# A nanobody on a glyoxalase-family protein: reading the interface one edit at a time

## The starting design and how it sits

The target is a glyoxalase-family protein from Actinomycetes, and the sequence shown may be one domain of it. The binder is a nanobody, a single antibody domain that reaches its target mainly through three loops, CDR1 to CDR3.

Target sequence: MPAITSRDVAAAEALYCGILGLEVAMRDEDSGFRMLRSPSNPSAQLVINDDGAVALPPGLVIDVGEAGEVDRVHASVSGMGLPVVDALSTRDWGIRRFSFVDTQGVCVTVVAHESPAERSPEAN

Starting binder sequence: QVQLVESGGGLVQAEGSLRLSCLVSGDFFNYDSLGWYRQAPGKQREFVARISIIDRTDYADSVRGRFTISKDNSKKTLYLQMGSLQPEDTAVYYCRLQDGVSYWGQGTQVTVSS

The two are predicted to dock like this:
Amino acid sequence: MPAITSRDVAAAEALYCGILGLEVAMRDEDSGFRMLRSPSNPSAQLVINDDGAVALPPGLVIDVGEAGEVDRVHASVSGMGLPVVDALSTRDWGIRRFSFVDTQGVCVTVVAHESPAERSPEAN
Amino acid sequence: QVQLVESGGGLVQAEGSLRLSCLVSGDFFNYDSLGWYRQAPGKQREFVARISIIDRTDYADSVRGRFTISKDNSKKTLYLQMGSLQPEDTAVYYCRLQDGVSYWGQGTQVTVSS
């Protein structure tokens, strides 16, 4: 389950609900904890923690399930004027991705495979 | 800079098992995929297995069902569990990280005796 920290959990909630179509599944006002979930894909979840002593890896990687969703999220992020720091592209193995910086300074990578997994042997 | 260091190779009898490890230095979150390739003497380097940043896996037909690729992000380590080894699996095994360009490790020798 991906997780981020935020100095303003309400702002982070609003951002990710807007760009990913998530809804609040759980909110704990005392701790500032949020769990967001996709109503159309319940396995798509995001946790937001209050900015405390929580050690998280640099950046966040969000699997949005299909390449069309990557492009849709990219359009939303760009329309909001958030910085895209790794341009939308299709990489080797049909990996569709881009990266942006959210309102809290977190580098976020939005990604999906363009097609179902198939064997793709490579020659050197 | 990204650096890759393979380990776990060695000599093993046919039908034996080995686990290869690849330690990745640098930013482990800025990749598209990680993979294992191998090169036997006199042959071209060939694909063995790969795992994407979102955990999709792919295997060469020759190893499917016998090898398992996995990763541990907290240890910045890629693994290849090799089972039911045969003499034809003898090769130098290389770890690869792809992030638009390829980074390769130095390789680790696997030798399977009959």

Residues are numbered sequentially along each chain, not by an antibody scheme.

The binder sits across a mixed patch of target strands and loops. In CDR1, Asp32 forms salt bridges with target Arg91 and Arg97, Tyr31 makes a backbone hydrogen bond to Arg97, Phe29 rests on Pro57 and Pro58, and Ser33 lies against Trp93. In CDR2, Arg50, Ser52, Arg56 and Asp58 gather around Trp93. Ser52 also hydrogen-bonds to His113, and the Arg56 side chain to the backbone of Ser115. Ile53 covers Val61, while Ile54 covers Asp63, Val111, Ala112 and His113. In CDR3, Arg96 pairs with Glu122 and Gln98 packs against Asp92. Framework residues add contacts at the edge, including a salt bridge from Asp61 to Arg119.

Structures and outcomes here are all computed; no affinity has been measured. Each variant is compared with the incumbent, the best design so far, which at first is the starting design.

## The arginine pair and Trp93

The first variant is D32F/S52K, in CDR1 and CDR2. It is expected to reduce affinity greatly, so the incumbent stays. Asp32 bridges target Arg91 and Arg97, and Ser52 touches Trp93 and His113; with both replaced, the model finds no placement it trusts, and no new contacts can be read. A likely reason is that Phe32 is uncharged and cannot answer two arginines.

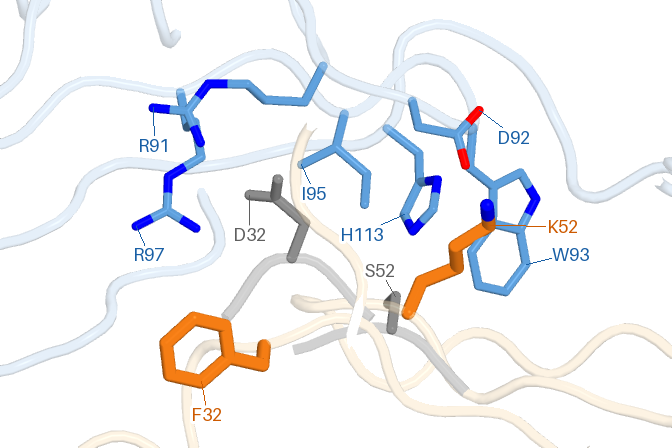
Close-up of D32F/S52K near target Arg91, Asp92, Trp93, Ile95, Arg97 and His113, with the variant laid onto the earlier design's pose (old side chains gray, new ones orange, target residues blue). Dashes in these pictures mark polar contacts in a single prediction; the discussion ignores those that don't recur across predictions.

Next comes D32Y/R56M. Affinity is again expected to fall a long way, and the incumbent is unchanged. Arg56 had packed on Trp93, His113 and Ala117 and bonded to the backbone of Ser115. The computed complex is too uncertain to show what Tyr32 and Met56 do instead. Both edits remove a charge, and the loss of Asp32's negative charge beside two arginines is a plausible part of the problem.

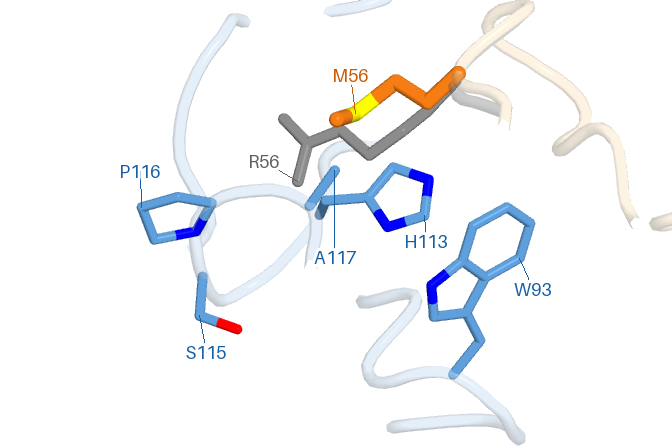
Close-up of R56M near target Trp93, His113, Ser115, Pro116 and Ala117, with the variant laid onto the earlier design's pose.

## The hydrophobic strand under Ile54

I54N/Y59E changes two CDR2 positions. The variant is expected to reduce affinity, though less drastically than the previous two, and is set aside. Ile54 had covered Asp63, Val111, Ala112 and His113. Asn54 gains a hydrogen bond to Asp63 but keeps packing only on Asp63 and Val111. Tyr59 had only grazed Arg119, and Glu59 has no lasting contact. The binder also shifts, costing Ser52 its contacts with His113 and Arg56 its packing on Trp93. Polar Asn is probably a poorer match than Ile for the hydrophobic part of this patch.

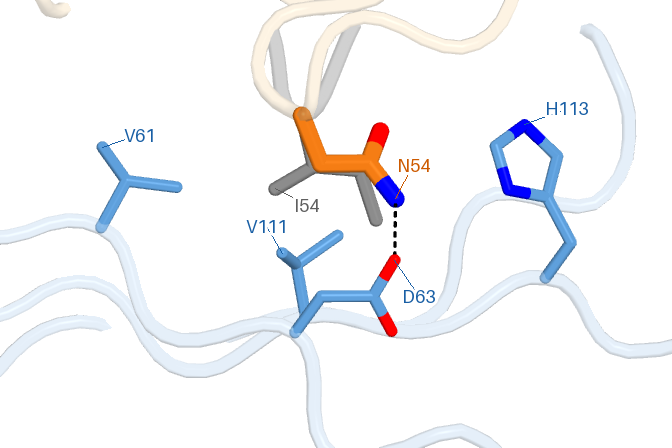
Close-up of I54N near target Val61, Asp63, Val111 and His113, with the old binder laid onto the new pose.

## Asp32 again, with partners in CDR3 and CDR1

D32G/R96W pairs the CDR1 acid with a CDR3 arginine. A large loss of affinity is expected, and the incumbent holds. Before the edits, Asp32 bridged Arg91 and Arg97, and Arg96 bridged Glu122. Afterwards the prediction offers no dependable arrangement. Neither Gly32 nor Trp96 carries a charge, so neither can rebuild the lost salt bridges.

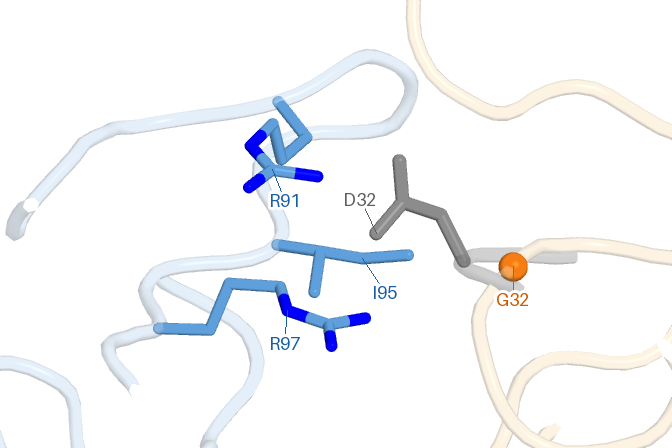
Close-up of D32G near target Arg91, Ile95 and Arg97, with the variant laid onto the earlier design's pose.

F29G/D32Y stays within CDR1. It too is expected to reduce affinity severely, and it is not carried forward. Phe29 had rested on Pro57 and Pro58, and Asp32 had held the arginine pair. No reliable pose emerges to show their replacements at work. Gly29 has no side chain to cover the prolines and Tyr32 has no negative charge, so either edit could contribute.

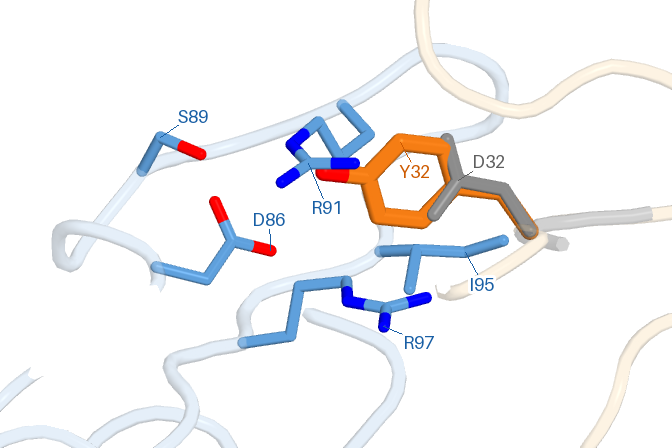
Close-up of D32Y near target Asp86, Ser89, Arg91, Ile95 and Arg97, with the variant laid onto the earlier design's pose.

## Position 53 and the end of CDR3

I53L/G100R joins a subtle CDR2 swap to a much larger CDR3 change. The pair is expected to enhance affinity, and this variant becomes the incumbent. Ile53 had touched only Val61, while Leu53 packs on Val61, Ile95 and Val111. Gly100 had no lasting contact; Arg100 forms a salt bridge with Asp86 and packs on Arg91, despite the like charge there. The binder shifts, and Arg96 loses its bridge to Glu122 and Gln98 its packing on Asp92. Leu53's broader hydrophobic contact may help, but the two edits are not separated.

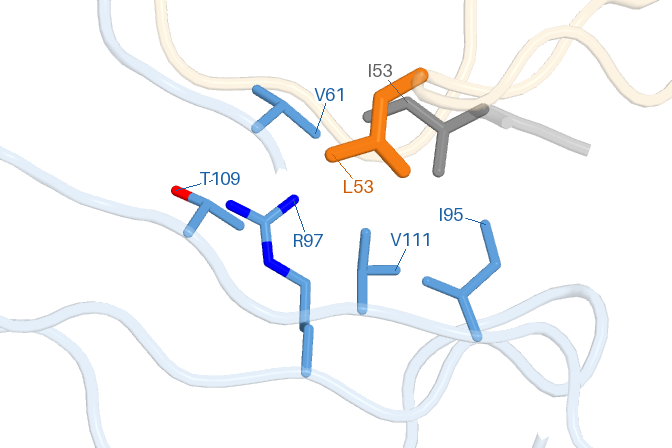
Close-up of I53L near target Val61, Ile95, Arg97, Thr109 and Val111.

## CDR1 and CDR2 around Trp93

From the new incumbent, D32K/S33L is expected to reduce affinity by a wide margin, so the incumbent remains. Asp32 had paired with Arg91 and Arg97, and Ser33 had packed on Trp93. The model cannot place this variant with confidence. Lys32 would set a positive charge near two positive residues, and repulsion is a reasonable suspect.

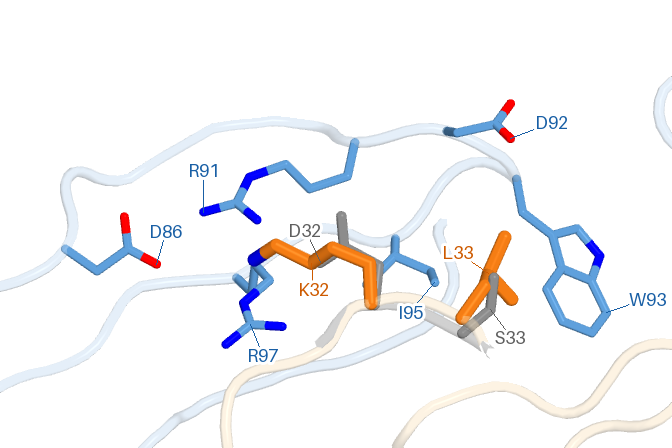
Close-up of D32K/S33L near target Asp86, Arg91, Asp92, Trp93, Ile95 and Arg97, with the variant laid onto the earlier design's pose.

N30G/S52T looks milder on paper, yet its predicted affinity drops sharply and the incumbent stands. Asn30 had barely reached Arg97, whereas Ser52 had packed on Trp93 and His113 and hydrogen-bonded to His113. No trustworthy pose is left to compare. Thr is slightly bulkier than Ser, which might matter at a crowded spot, but the contacts cannot confirm it.

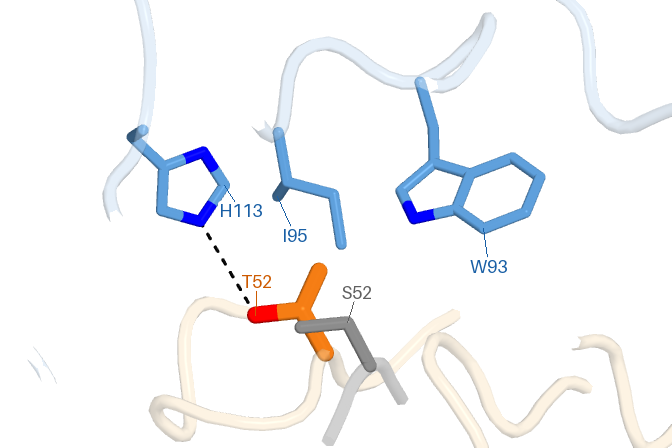
Close-up of S52T near target Trp93, Ile95 and His113.

I51T/L53A trims two CDR2 side chains. Affinity is expected to fall far below the incumbent's, which is kept. Position 51 hardly meets Trp93 before or after. Leu53 had packed on Val61, Ile95 and Val111, and Ala53 keeps no lasting contact. As the binder moves, Asn30 picks up Val61 and Thr109, but Tyr31 loses its backbone bond to Arg97, and Arg56 its packing on Trp93 and Pro116. Ala is probably too small to cover the hydrophobic patch that Leu53 fills.

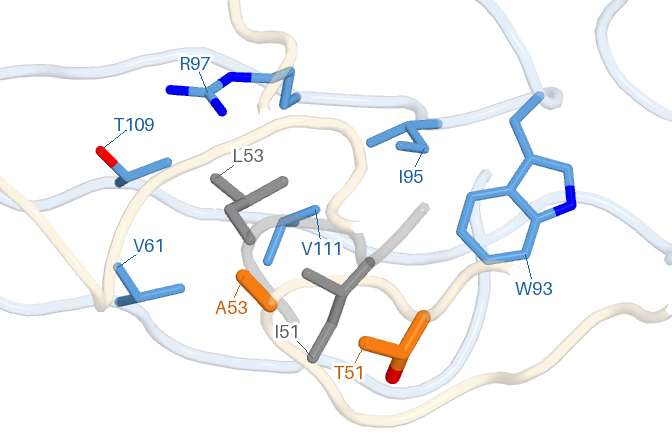
Close-up of I51T/L53A near target Val61, Trp93, Ile95, Arg97, Thr109 and Val111.

## Arg100, Ser33 and Arg56

Y31F/R100A is expected to reduce affinity, and the incumbent is retained. Phe31 keeps the hydrogen bond to Arg97, which comes from the binder's backbone and does not need the tyrosine side chain. Ala100 gives up both the bridge to Asp86 and the packing on Arg91. That is the clearest visible change, but the pose also shifts, so the cause stays open.

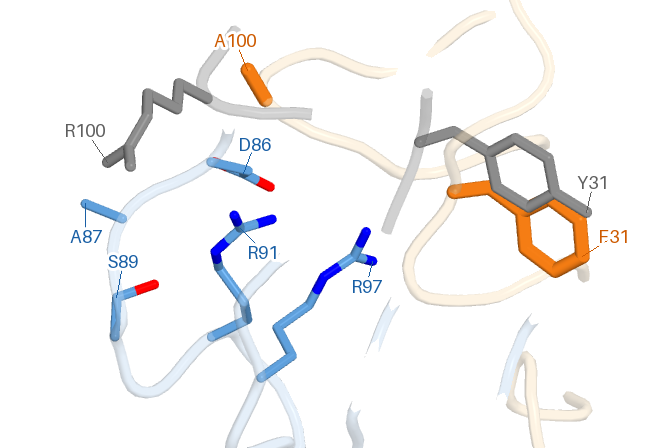
Close-up of Y31F/R100A near target Asp86, Ala87, Ser89, Arg91 and Arg97.

With S33L/R56Y, affinity is expected to stay about the same, and the incumbent is not replaced. Leu33 packs on Asp92 and Ile95 as well as Trp93. Tyr56 keeps Trp93 and His113, trades Pro116 for Arg119 and hydrogen-bonds to Arg119. Gln98 also gains a hydrogen bond to Asp92. The contacts look richer, yet no benefit is predicted, and they do not explain why.

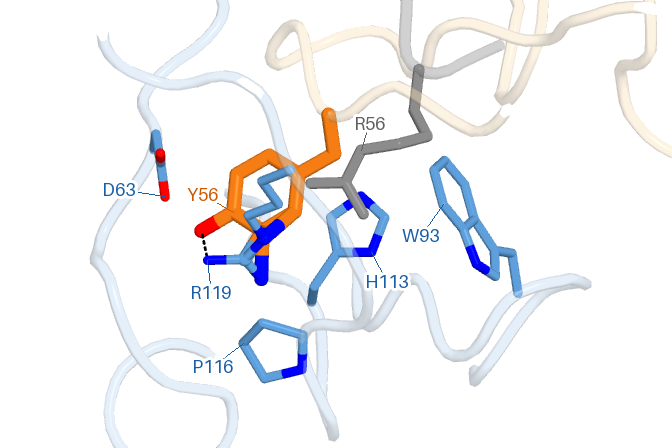
Close-up of R56Y near target Asp63, Trp93, His113, Pro116 and Arg119.

S52T/R100Y is expected to reduce affinity heavily, leaving the incumbent in place. Ser52 had held Trp93 and His113, and Arg100 had reached Asp86 and Arg91. The computed pose is too doubtful to show what follows. Tyr100 cannot supply the positive charge that paired with Asp86, but S52T could be equally responsible.

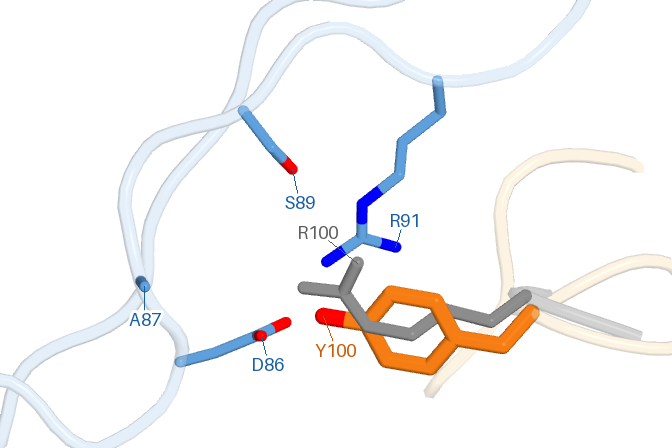
Close-up of R100Y near target Asp86, Ala87, Ser89 and Arg91, with the variant laid onto the earlier design's pose.

## Position 33 between Asp92 and Trp93

S33Y/R100G enlarges a CDR1 side chain and returns position 100 to its original glycine. The variant is expected to enhance affinity and becomes the incumbent. Ser33 had only packed on Trp93; Tyr33 packs on Asp92 and Trp93 and hydrogen-bonds to Asp92. Gly100 leaves Asp86 and Arg91 without their former partner, so those contacts are not indispensable. Tyr combines an aromatic ring with a polar group, which probably suits a tryptophan beside an aspartate, though the pose shifts and the edits came together.

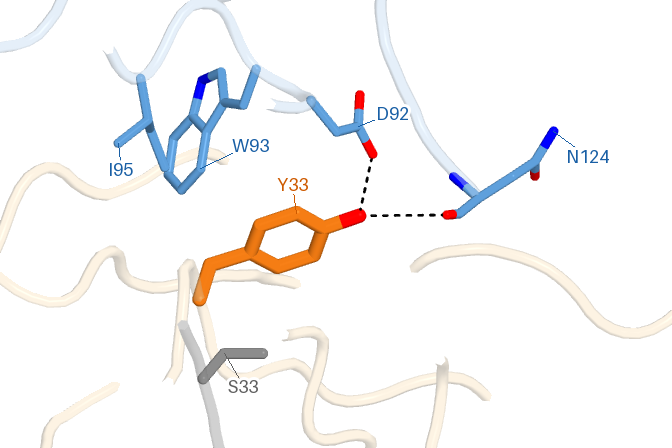
Close-up of S33Y near target Asp92, Trp93, Ile95 and Asn124.

## The floor of CDR2 and the CDR1 acid

D32R/I51Y is expected to reduce affinity greatly, and the incumbent carries on. Asp32 still bridged Arg91 and Arg97, while Ile51 only skimmed Trp93. The model loses its grip on the binding position. Arg32 reverses the charge facing two arginines, so repulsion is likely, although the much larger Tyr51 may also disturb the loop.

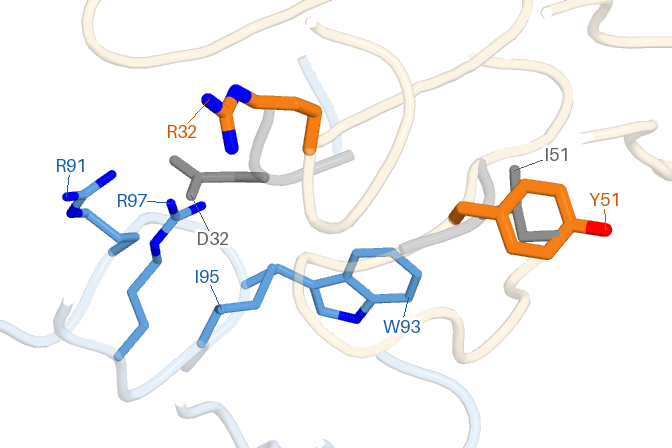
Close-up of D32R/I51Y near target Arg91, Trp93, Ile95 and Arg97, with the variant laid onto the earlier design's pose.

I51N/R56N puts asparagine at two CDR2 positions. Here too a steep loss of affinity is expected, and the incumbent survives. Arg56 had packed on Trp93, His113 and Ala117, with its side chain bonded to the backbone of Ser115 and Pro116. Nothing firm can be read from the new pose. Asn56 is shorter than Arg56 and may not span the same surface.

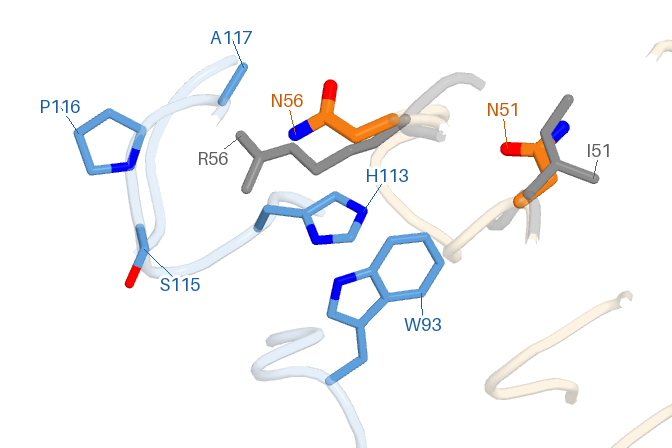
Close-up of I51N/R56N near target Trp93, His113, Ser115, Pro116 and Ala117, with the variant laid onto the earlier design's pose.

## The outer end of CDR1

F29P/N30D alters two neighbors. It is expected to reduce affinity substantially and is dropped. Phe29 had packed on Pro58 and Gly59, and Pro29 holds no lasting contact. Asn30's hydrogen bond to Arg97 becomes a salt bridge from Asp30, which also lies near the like-charged Asp86. Arg56 loses its bond to the Ser115 backbone and its packing on Ala117. Losing Phe29's broad aromatic surface is a plausible cause, but it is not isolated.

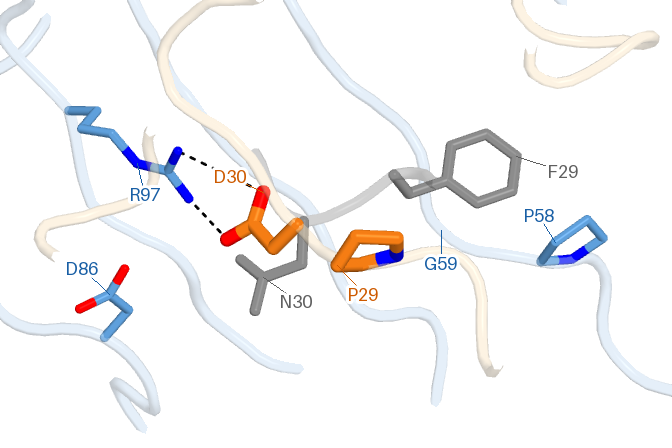
Close-up of F29P/N30D near target Pro58, Gly59, Asp86 and Arg97.

## Arg50 beside Trp93

R50G/T57N is expected to reduce affinity strongly, so the incumbent stays. Arg50 had packed on Trp93, and Thr57 had scarcely met it. The prediction gives no settled pose for the new pair. Gly50 has no side chain to lay against the tryptophan, which may be part of the loss.

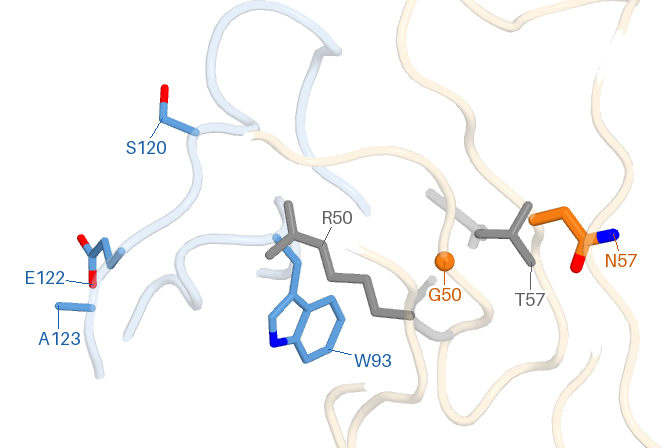
Close-up of R50G/T57N near target Trp93, Ser120, Glu122 and Ala123.

Y33I/R50N is expected to leave affinity essentially unchanged, and the incumbent is kept. Ile33 loses the hydrogen bond to Asp92 but packs on Asp92, Trp93 and Pro121. Asn50 stays on Trp93, packs on and hydrogen-bonds to Ser120, and bonds through its side chain to the Pro121 backbone. The binder shifts: Phe47 reaches Glu122, Asp58 pairs with Arg119, and Arg56 leaves Ala117. Gains and losses may simply offset one another.

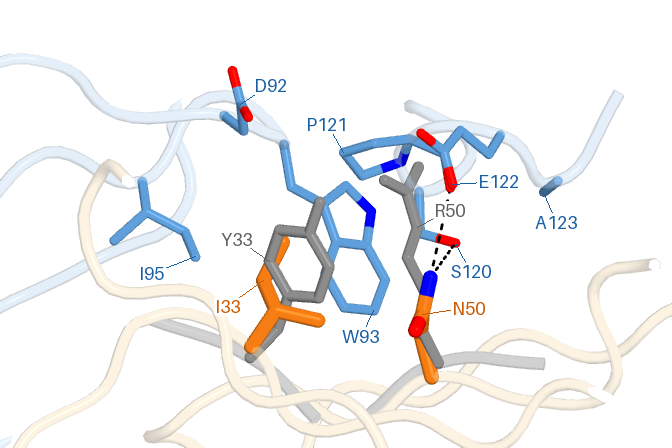
Close-up of Y33I/R50N near target Asp92, Trp93, Ile95, Ser120, Pro121, Glu122 and Ala123.

## Positions 30 and 31 at Arg97

N30D/Y31K is expected to enhance affinity and becomes the incumbent. Asn30 had hydrogen-bonded to Arg97; Asp30 now does so through its backbone. Tyr31 had made a backbone bond to Arg97, which Lys31 barely touches. Phe29 gains packing on Val61. A negative charge near Arg97 may help, but the contacts do not settle which edit matters.

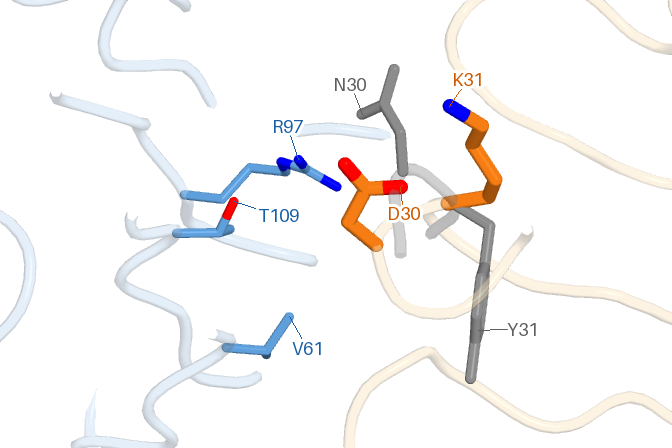
Close-up of N30D/Y31K near target Val61, Arg97 and Thr109.

## The overall best design

That incumbent is the overall best. It differs from the starting design by N30D, Y31K, S33Y and I53L, and is expected to enhance affinity greatly over it. Its modelled interface is confident, and includes a salt bridge from CDR3 Asp99 to Arg91.

Final binder sequence: QVQLVESGGGLVQAEGSLRLSCLVSGDFFDKDYLGWYRQAPGKQREFVARISLIDRTDYADSVRGRFTISKDNSKKTLYLQMGSLQPEDTAVYYCRLQDGVSYWGQGTQVTVSS

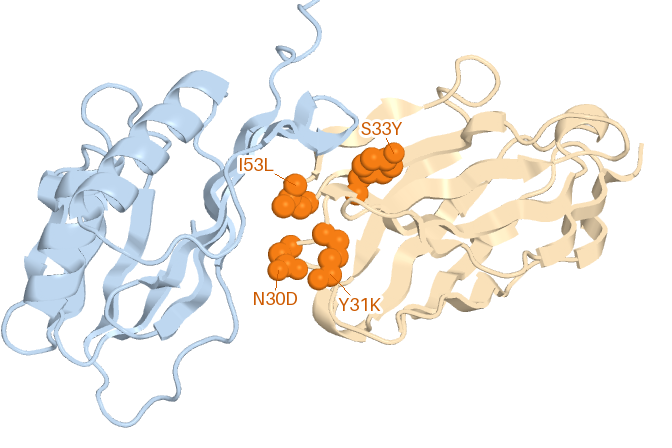
The whole final complex, with the target in pale blue, the binder in pale orange and the side chains that differ from the start as orange spheres.

## What this target wants from a binder

The predictions favor a negative charge at binder position 32, facing target Arg91 and Arg97. Phe, Tyr, Gly, Lys and Arg all fare much worse there, always alongside another edit. Neutral or positive residues are best avoided.

Around Trp93 and His113, they favor keeping Ser52; Lys and Thr appear only in variants with large predicted losses. Tyr33 is the favored partner for Asp92 and Trp93, while Leu or Ile there can be neutral in the right company. Arg56 is a sound choice: Tyr56 appears in a neutral variant, Met56 and Asn56 in poor ones. At position 50, Arg or Asn seems workable, and Gly is a risk.

Over Val61, Ile95 and Val111, the predictions favor a hydrophobic side chain with reach, such as Leu53, rather than Ala. Ile54 suits the neighboring patch better than Asn. Phe29 should stay aromatic, since both Gly and Pro coincide with large losses. Ile51 touches little, but every variant that replaces it does badly.

Some lessons remain tentative. Asp30 and Lys31 are favored together, not proven singly, and Asp30 also occurs in a poor variant beside Pro29. Arg100 can reach Asp86, yet the best design does without it. Above all, extra contacts do not guarantee a better prediction; the charge at position 32 and the hydrophobic cover at 53 and 54 deserve protection first.